# Fitting a nanobody to an Enterobacterales toxin

A tyrosine on a helix of the target, a toxin from Enterobacterales, gave this site its character: it met the nanobody's third binding loop, CDR3, through both aromatic packing and hydrogen bonds to the loop's backbone.

Target sequence: MPRYKLTDDAREDLREIRKYSLKQFGSVVTREYLHGMQVGMQRLAENRQMGSDNTEELGIQGLWCFPYMSHTIYYLLAPHGITVVGVLHQSRLPNILRWRGR

Starting nanobody sequence: QVQLVESGGALVQPGGSLRLSCAASGFTLSNSNMRWYRQAPGKEREWVAGIITTVNVTSYEDSVKGRFTISRDDARNTVYLQMNSLKPEDTAVYYCAKLEFGSGFPAYTYWGQGTQVTVSS

Co-folded model of the target and the binder:
């Protein structure tokens, strides 16, 4: 079964989102937001064309993106499914992904 | 600019059904965290139901599970709350809400004006 994996940087992105959401909205909203994101990542692993190929826009070979509410999930295609390399707020330009070395 | 307008609140008998509507403008529903809250007299506002439209994942507060259903109609840009098997304890003003996360900024919740639901004999 195709599955998603997270880089260390993507895990840190999720930890920061969880911390922010707990502070701003509390545990109910946070559990729902992160659960929905997990569902979204698994669906992307199973149907990788749900997102958009951003290679040309970002200069990062094979980088795909998928909008999830206030955030964008950035991922690479992989034999196991997908590897998520970042989860950034929609207001941020994804240039930081170049510096992650993944 | 985001606006949310609730409608459909009414007086109903216990055991009855009611459908609330939340007409949204200033954004499209397809990628949104939409929620229903309610506030009974003398109580704090409490969460009732939510839908993450991006992935069509729904969630419910325990006391309404199996009785209430949140849904959306993207063509009408409207979120619904179908309420079945209503109880006097469901009496409240019901509010539609849209959550928006900031990037290091304070988060914001957009609220509608509310619609009154009264369940009594």
């Amino acid at each position: 079964m195709p599955r998603y994996k997270l880089t260390d940087d993507a895990r840190e992105d999720l930890r920061e989102i969880r911390k922010y959401s707990l502070k701003q909205f509390g545990s109910v909203v946070t559990r729902e937001y992160l659960h929905g994101m997990q569902v979204g990542m698994q669906r992307l692993a199973e149907n990788r064309q749900m997102g958009s190929d951003n290679t040309e826009e970002l200069g990062i070979q094979g980088l795909w993106c998928f909008p999830y509410m206030s955030h964008t999930i950035y991922y690479l295609l992989a034999p196991h499914g997908i590897t998520v390399v970042g989860v950034l707020h929609q207001s941020r330009l994804p240039n930081i992904l170049r510096w992650r070395g993944r | 600019q985001v606006q949310l307008v609730e409608s459909g609140g009414a007086l109903v008998q216990p055991g009855g059904s009611l459908r609330l509507s939340c007409a949204a403008s200033g954004f499209t529903l397809s990628n949104s965290n939409m929620r229903w809250y309610r506030q009974a007299p003398g109580k704090e506002r409490e969460w009732v139901a939510g839908i993450i439209t991006t992935v069509n994942v729904t969630s419910y507060e325990d006391s309404v599970k199996g009785r209430f259903t949140i849904s959306r109609d993207d063509a009408r840009n409207t979120v619904y709350l179908q309420m079945n098997s209503l109880k006097p304890e469901d009496t409240a003003v019901y509010y539609c809400a849209k959550l928006e996360f900031g990037s290091g900024f304070p988060a914001y919740t957009y609220w509608g004006q509310g619609t009154q639901v009264t369940v009594s004999s």

All structures and effects on binding described here were predicted by computation, and none was measured. Residues are numbered sequentially along each chain, without an antibody numbering scheme.

That tyrosine was the toxin's Tyr20. While CDR3 covered it and its neighbours, CDR1 and CDR2 met the toxin around Glu32, Tyr68 and Met69. Every change was made in the nanobody, and each design was built on and compared with the reference, the best design up to that point.

## Design 1: Ile52Asp

Ile52Asp was predicted to be severely damaging. In CDR2, the isoleucine had rested against the toxin's Glu32, Tyr68 and Met69, whereas the aspartate variant could not be placed reliably on the target. The change probably removed useful nonpolar packing while bringing a negative charge close to that of Glu32. The starting nanobody remained the reference.

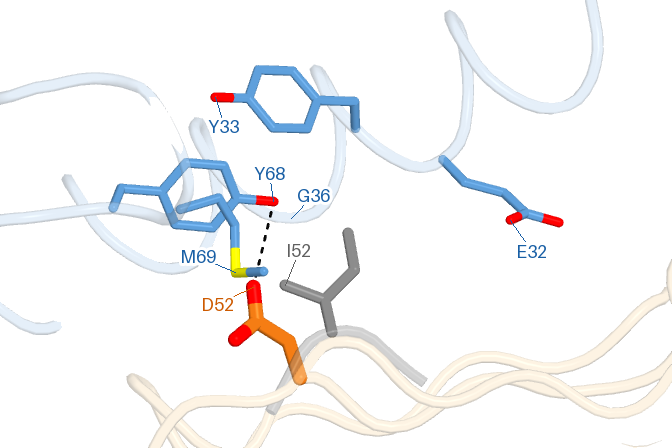
Ile52Asp, with the old side chain in gray, the new one in orange, and toxin residues including Glu32, Tyr68 and Met69 in blue. Only one of the repeated predictions is pictured each time, with dashes for its possible hydrogen bonds; a bond that most other predictions lack is treated as absent in the text.

## Design 2: Asn33Arg

With Asn33Arg, the modelled interaction became much weaker, and the change was dropped. The CDR1 asparagine had touched the toxin's Met69. No dependable binding arrangement emerged for arginine, so its contacts were unknown, but a long, charged side chain may have been hard to bury beside the nonpolar methionine.

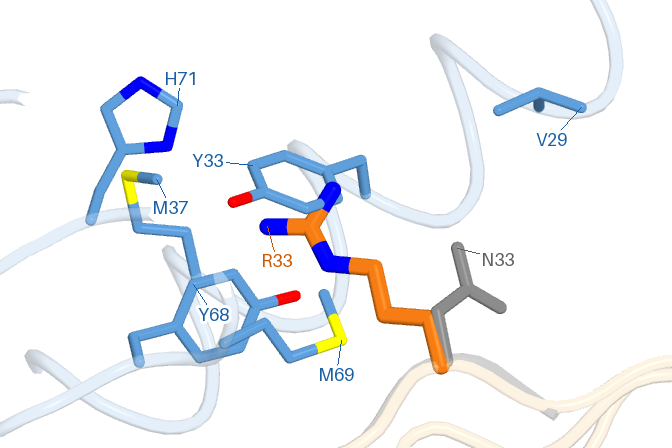
Asn33Arg, overlaid on the earlier design's pose, near toxin residues including Val29, Tyr33 and Met69.

## Design 3: Phe105Gly

Phe105Gly was predicted to be advantageous, and this design became the reference. The CDR3 phenylalanine had engaged the toxin's Tyr20 through a backbone hydrogen bond, which glycine preserved. Elsewhere, the nanobody's Val55 lost contact with the toxin's Tyr68.

These contacts did not explain the gain. The ring had made no steady contact of its own, and glycine, which allows backbone angles that other residues resist, may have let the loop settle more comfortably.

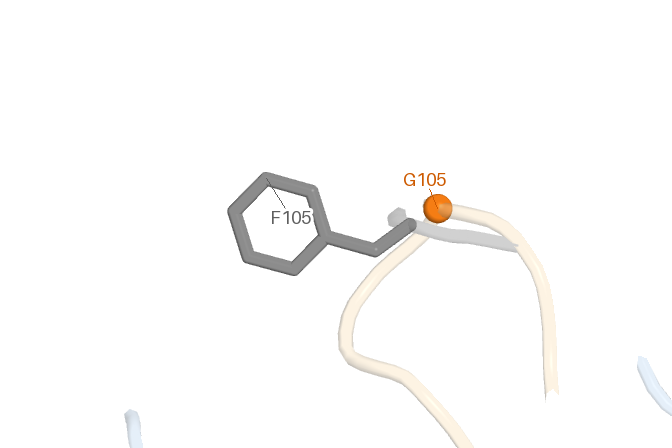
Phe105Gly, with no toxin residue near enough to be drawn.

## Design 4: Val55Asn

Val55Asn greatly weakened the modelled interaction and was discarded. The CDR2 valine had lain against the toxin's Gly36, with its backbone hydrogen-bonded to Arg43; asparagine gave no trustworthy model of the complex. A glycine leaves a shallow hollow on a helix, and this one probably suited a compact nonpolar group better than an amide needing hydrogen-bond partners.

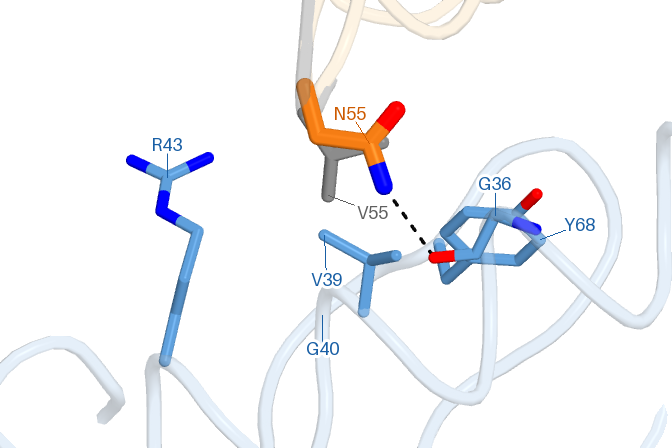
Val55Asn beside the toxin's Gly36, Val39, Gly40, Arg43 and Tyr68.

## Design 5: Ser59Arg

The prediction for Ser59Arg was strongly damaging, so serine stayed. In CDR2, it had formed a hydrogen bond to the toxin's Glu32. Arginine merely leaned against that glutamate without forming a salt bridge, and the nanobody's Phe101 lost contact with the toxin's Val29. Opposite charges need suitable geometry to pair, and arginine was probably too long for this spacing.

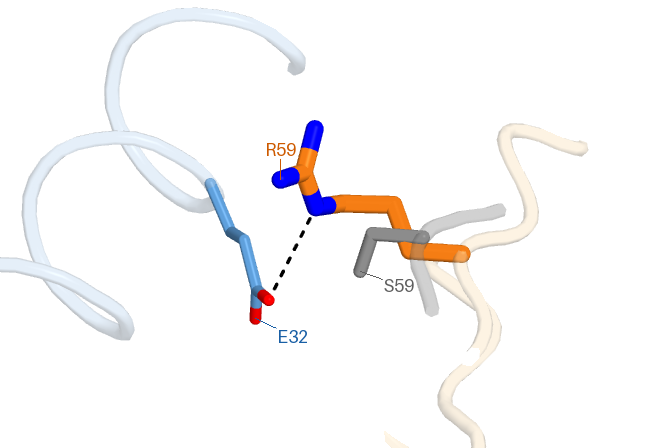
Ser59Arg next to the toxin's Glu32.

## Design 6: Phe101Leu

The modelled interaction got weaker with Phe101Leu, which was not kept. This CDR3 phenylalanine had nestled among the toxin's Tyr20, Ser21, Phe25, Val29, Tyr33, Ser70 and His71. Leucine retained the backbone hydrogen bonds to the toxin's Ser70 and His89 but gave up packing against Ser21, Val29 and Ser70. Hydrophobic character alone seemed insufficient in a pocket that a broad, flat ring filled more completely.

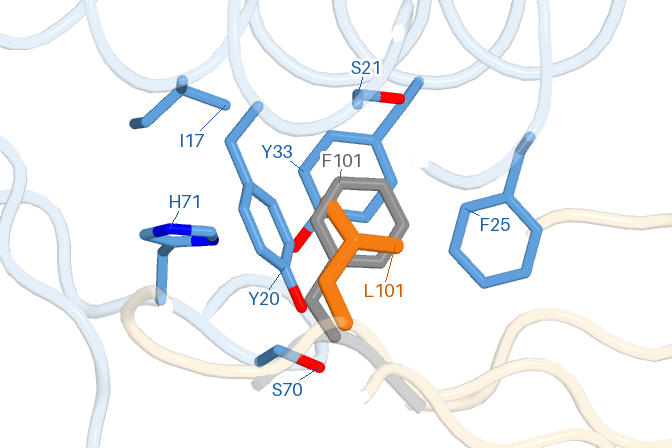
Phe101Leu among toxin residues including Tyr20, Phe25, Tyr33 and His71.

## Design 7: Ala107Gly

Ala107Gly strengthened the modelled interaction and joined Gly105 in a new reference. The CDR3 alanine had packed against the toxin's Tyr20, Gln24 and Phe25. Glycine lost that packing but kept the backbone hydrogen bonds to Tyr20 and Gln24. The nanobody's Asn31 also ceased to touch the toxin's Tyr68.

A gain despite lost contacts suggested that the methyl group had crowded the helix, or that glycine let the backbone form its bonds with less strain.

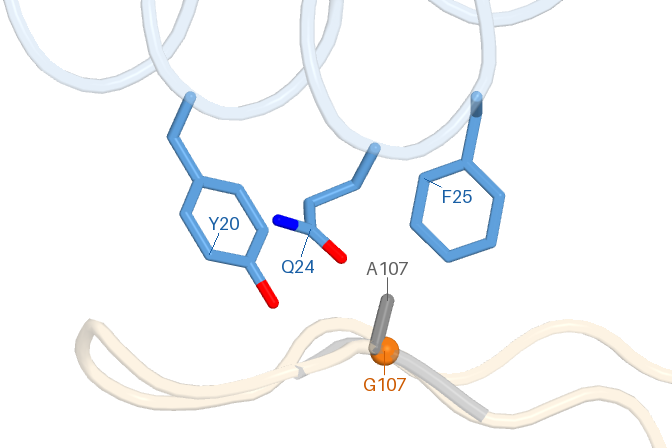
Ala107Gly alongside the toxin's Tyr20, Gln24 and Phe25.

## Design 8: Pro106Thr

Pro106Thr was predicted to be damaging, and proline was retained. Both residues only grazed the toxin's Tyr20 and Gln24, but their CDR3 neighbours behaved differently. With threonine, the nanobody's Gly105 switched its backbone hydrogen bond from Tyr20 to Gln24, Gly107 lost its bond to Tyr20, and Phe101 parted from the toxin's Val29. Proline's rigid ring probably organized this otherwise flexible stretch.

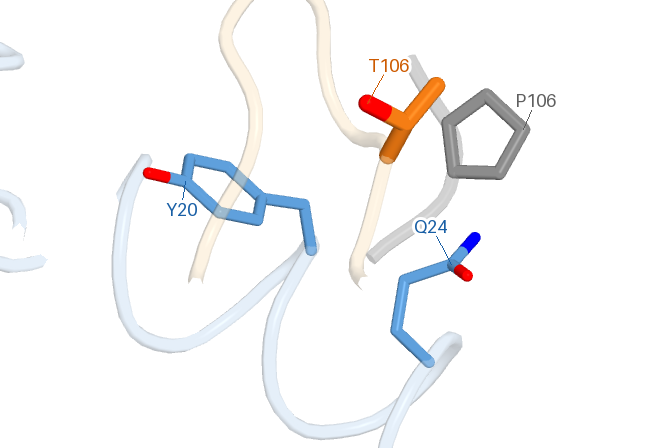
Pro106Thr near the toxin's Tyr20 and Gln24.

## Design 9: Ser103Gly

Ser103Gly was predicted to be tolerated, with no clear gain to displace the reference. Serine in CDR3 had rested on the toxin's His89, and glycine made a backbone hydrogen bond to that residue instead. One contact may have compensated for the other, leaving the side chain dispensable.

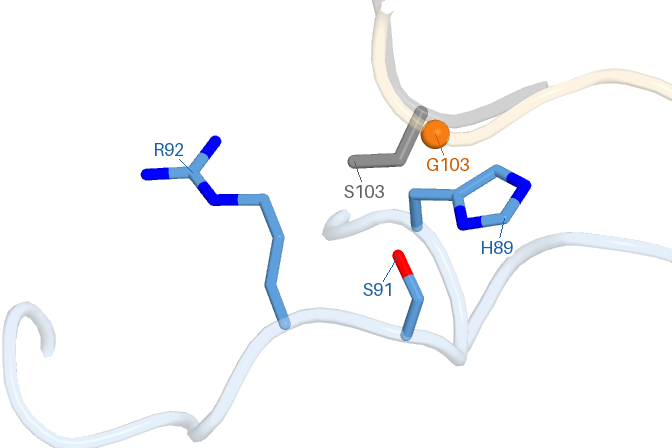
Ser103Gly with the toxin's His89, Ser91 and Arg92.

## Design 10: Ile52Met

Ile52Met left the modelled interaction essentially unchanged, so isoleucine remained. Methionine preserved contact with the toxin's Glu32 and Met69 and exchanged Tyr68 for Tyr33. The nanobody's framework residue Trp47 gained contact with Glu32, while its Asn33 lost contact with Met69. Unlike aspartate, methionine offered a nonpolar side chain of about the original volume, which apparently sufficed.

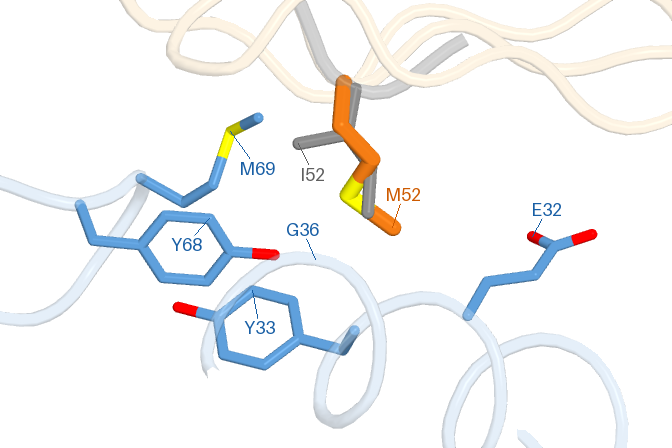
Ile52Met amid the toxin's Glu32, Tyr33, Gly36, Tyr68 and Met69.

## Design 11: Leu99Val

The model tolerated Leu99Val without a clear benefit, and the reference stood. Valine reached the same toxin residues as the CDR3 leucine, Phe25 and Val29, although the nanobody's Ile52 no longer touched the toxin's Glu32. This hydrophobic patch seemed to accept either aliphatic shape.

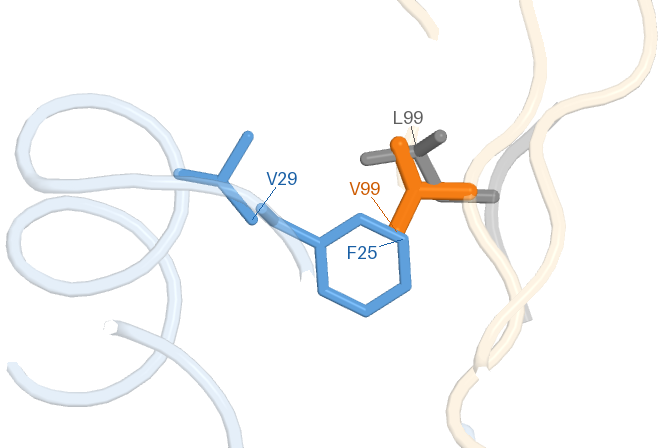
Leu99Val facing the toxin's Phe25 and Val29.

## Design 12: Val55Tyr

Val55Tyr made the modelled interaction far weaker and was set aside. In the reference, valine touched the toxin's Gly36 and Val39 and made a backbone hydrogen bond to Arg43. Tyrosine spread over the toxin's Val39, Gly40, Arg43, Phe66 and Tyr68, but lost that bond and the Gly36 contact. The nanobody's Thr54 also lost its packing against Phe66, suggesting that the ring had pushed CDR2 out of position.

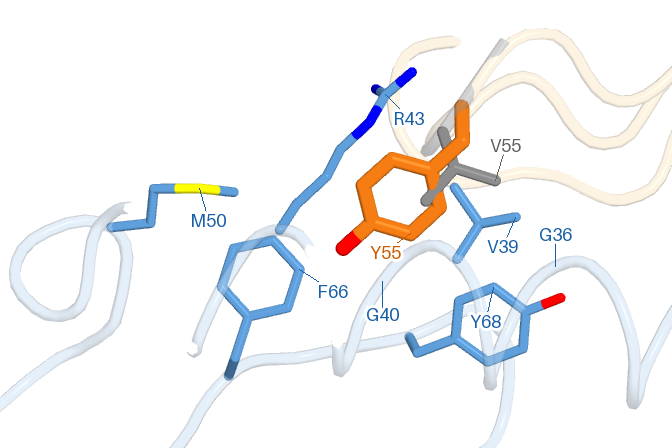
Val55Tyr among toxin residues including Gly36, Val39, Arg43, Phe66 and Tyr68.

## Design 13: Gly107Asp

Gly107Asp was predicted to be highly damaging, leaving the reference as it was. Glycine's backbone had bonded to the toxin's Tyr20 and Gln24, but the aspartate variant found no convincing position on the target. Such a close backbone approach probably left little room for a side chain, or for the water that a carboxylate needs.

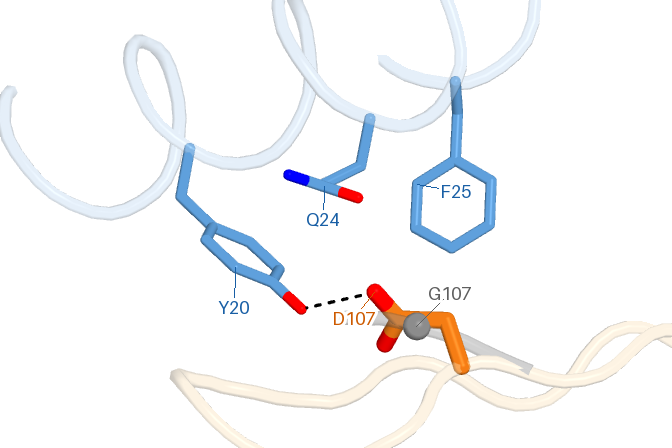
Gly107Asp beside the toxin's Tyr20, Gln24 and Phe25.

## Design 14: Val55Trp

A large loss of predicted binding followed Val55Trp, and valine stayed. Tryptophan kept valine's contacts with the toxin's Gly36 and Val39 and added packing against Gly40, Arg43, Met50, Phe66 and Tyr68. It formed a hydrogen bond to the backbone of Gly36, but the bond to Arg43 disappeared. The nanobody's Asn31 also regained contact with Tyr68. As with tyrosine, the broader contact probably came at the cost of the loop's fit.

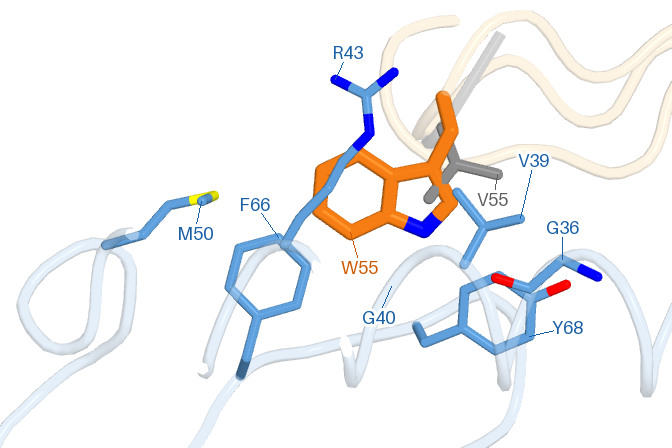
Val55Trp with toxin residues including Gly36, Arg43, Met50, Phe66 and Tyr68.

## Design 15: Gly107Phe

With Gly107Phe, the modelled interaction weakened sharply, and the change was rejected. The ring lay against the toxin's Gln24 and Phe25, but glycine's backbone hydrogen bonds to Tyr20 and Gln24 were gone. The added bulk apparently held CDR3 away from the helix, a cost that aromatic packing did not repay.

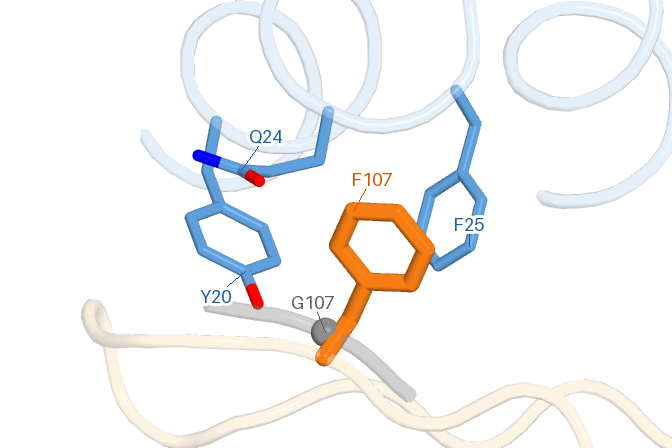
Gly107Phe next to the toxin's Tyr20, Gln24 and Phe25.

## Design 16: Val55Ala

Val55Ala was predicted to be damaging, though less so than the earlier changes at this position, and was not adopted. Like valine, alanine touched the toxin's Gly36 and Val39 and kept the backbone bond to Arg43, so the contact partners did not explain the loss. A lone methyl group may simply have filled the hollow less well.

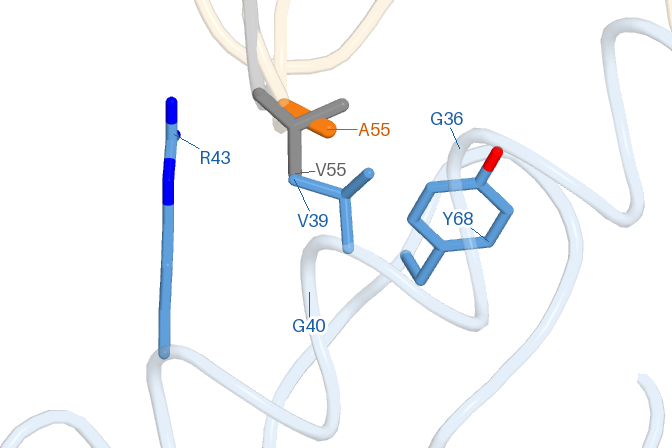
Val55Ala near the toxin's Gly36, Val39, Gly40, Arg43 and Tyr68.

## Design 17: Asn33Phe

The modelled interaction got stronger with Asn33Phe, which entered the reference alongside Gly105 and Gly107. Where the CDR1 asparagine had touched only the toxin's Met69, phenylalanine also reached the toxin's Val29, Glu32 and Tyr33. The ring probably filled a largely nonpolar space between the helix and the Met69 loop. Arginine's earlier result suggested that size helped here only with suitable shape and chemistry.

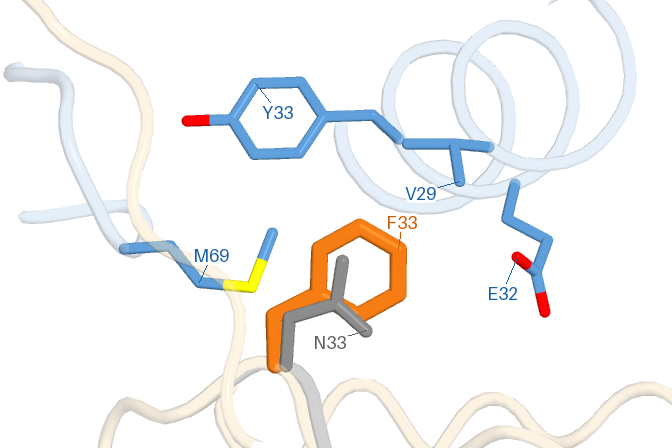
Asn33Phe among the toxin's Val29, Glu32, Tyr33 and Met69.

## Design 18: Ile52Trp

Ile52Trp was severely damaging in the prediction and was not carried forward. Isoleucine had fitted against the toxin's Glu32, Tyr68 and Met69, whereas tryptophan yielded no reliable complex. Since flexible methionine had been tolerated, the large, rigid indole probably exceeded the available space.

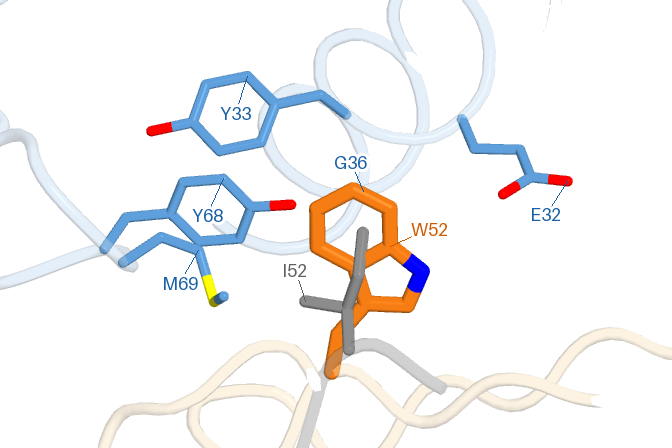
Ile52Trp with the toxin's Glu32, Tyr33, Gly36, Tyr68 and Met69.

## Design 19: Gly105Asn

Gly105Asn weakened the modelled interaction, so glycine was kept. Asparagine lost the backbone hydrogen bond to the toxin's Tyr20 and made no persistent contact in its place, while the nanobody's Phe101 lost contact with the toxin's Val29. Both phenylalanine and glycine had supported that bond, so an altered loop conformation was a likelier cause than bulk alone.

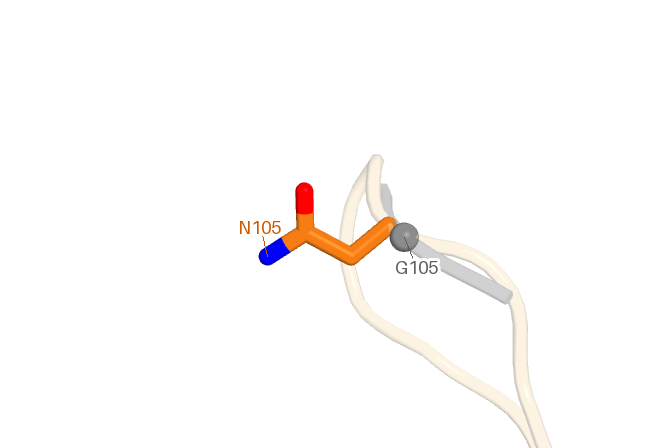
Gly105Asn, with no toxin residue close enough to appear.

## The resulting nanobody

The best design overall was Design 17, carrying Asn33Phe + Phe105Gly + Ala107Gly. Its modelled interaction was much stronger than that of the starting nanobody, and its interface was predicted with confidence.

Final nanobody sequence: QVQLVESGGALVQPGGSLRLSCAASGFTLSNSFMRWYRQAPGKEREWVAGIITTVNVTSYEDSVKGRFTISRDDARNTVYLQMNSLKPEDTAVYYCAKLEFGSGGPGYTYWGQGTQVTVSS

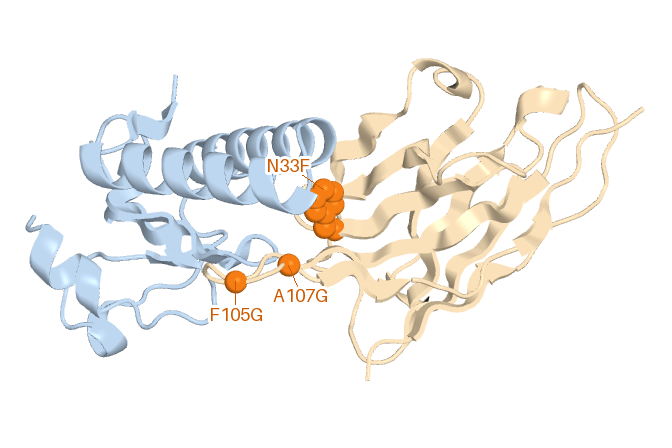
The whole final complex, with the toxin in pale blue, the nanobody in pale orange, and Asn33Phe + Phe105Gly + Ala107Gly marked by orange spheres.

## What this target wanted from a binder

The predictions favored an aromatic core, with nanobody Phe101 in the pocket lined by the toxin's Tyr20, Phe25, Tyr33 and His71, and nanobody Phe33 spanning the toxin's Val29 and Met69. Around it they favored moderately sized nonpolar side chains on the binder: isoleucine or methionine at 52, leucine or valine at 99, and valine at 55. The toxin's Glu32 was met by a hydrogen bond from nanobody Ser59 and a salt bridge from Arg35, although the latter was never varied.

Along the toxin's Tyr20 and Gln24, the predictions favored contact through the CDR3 backbone, with glycines at 105 and 107 flanking Pro106. Nearby position 103 accepted serine or glycine.

They disfavored arginine at binder positions 33 and 59, aspartate at 52 and 107, asparagine at 55 and 105, and threonine at 106. Shrinking Val55 or Phe101 reduced predicted binding, and the aromatic rings tried at 52, 55 and 107 reduced it greatly. Added bulk was favored only where it appeared to fill available space while leaving the surrounding hydrogen bonds intact.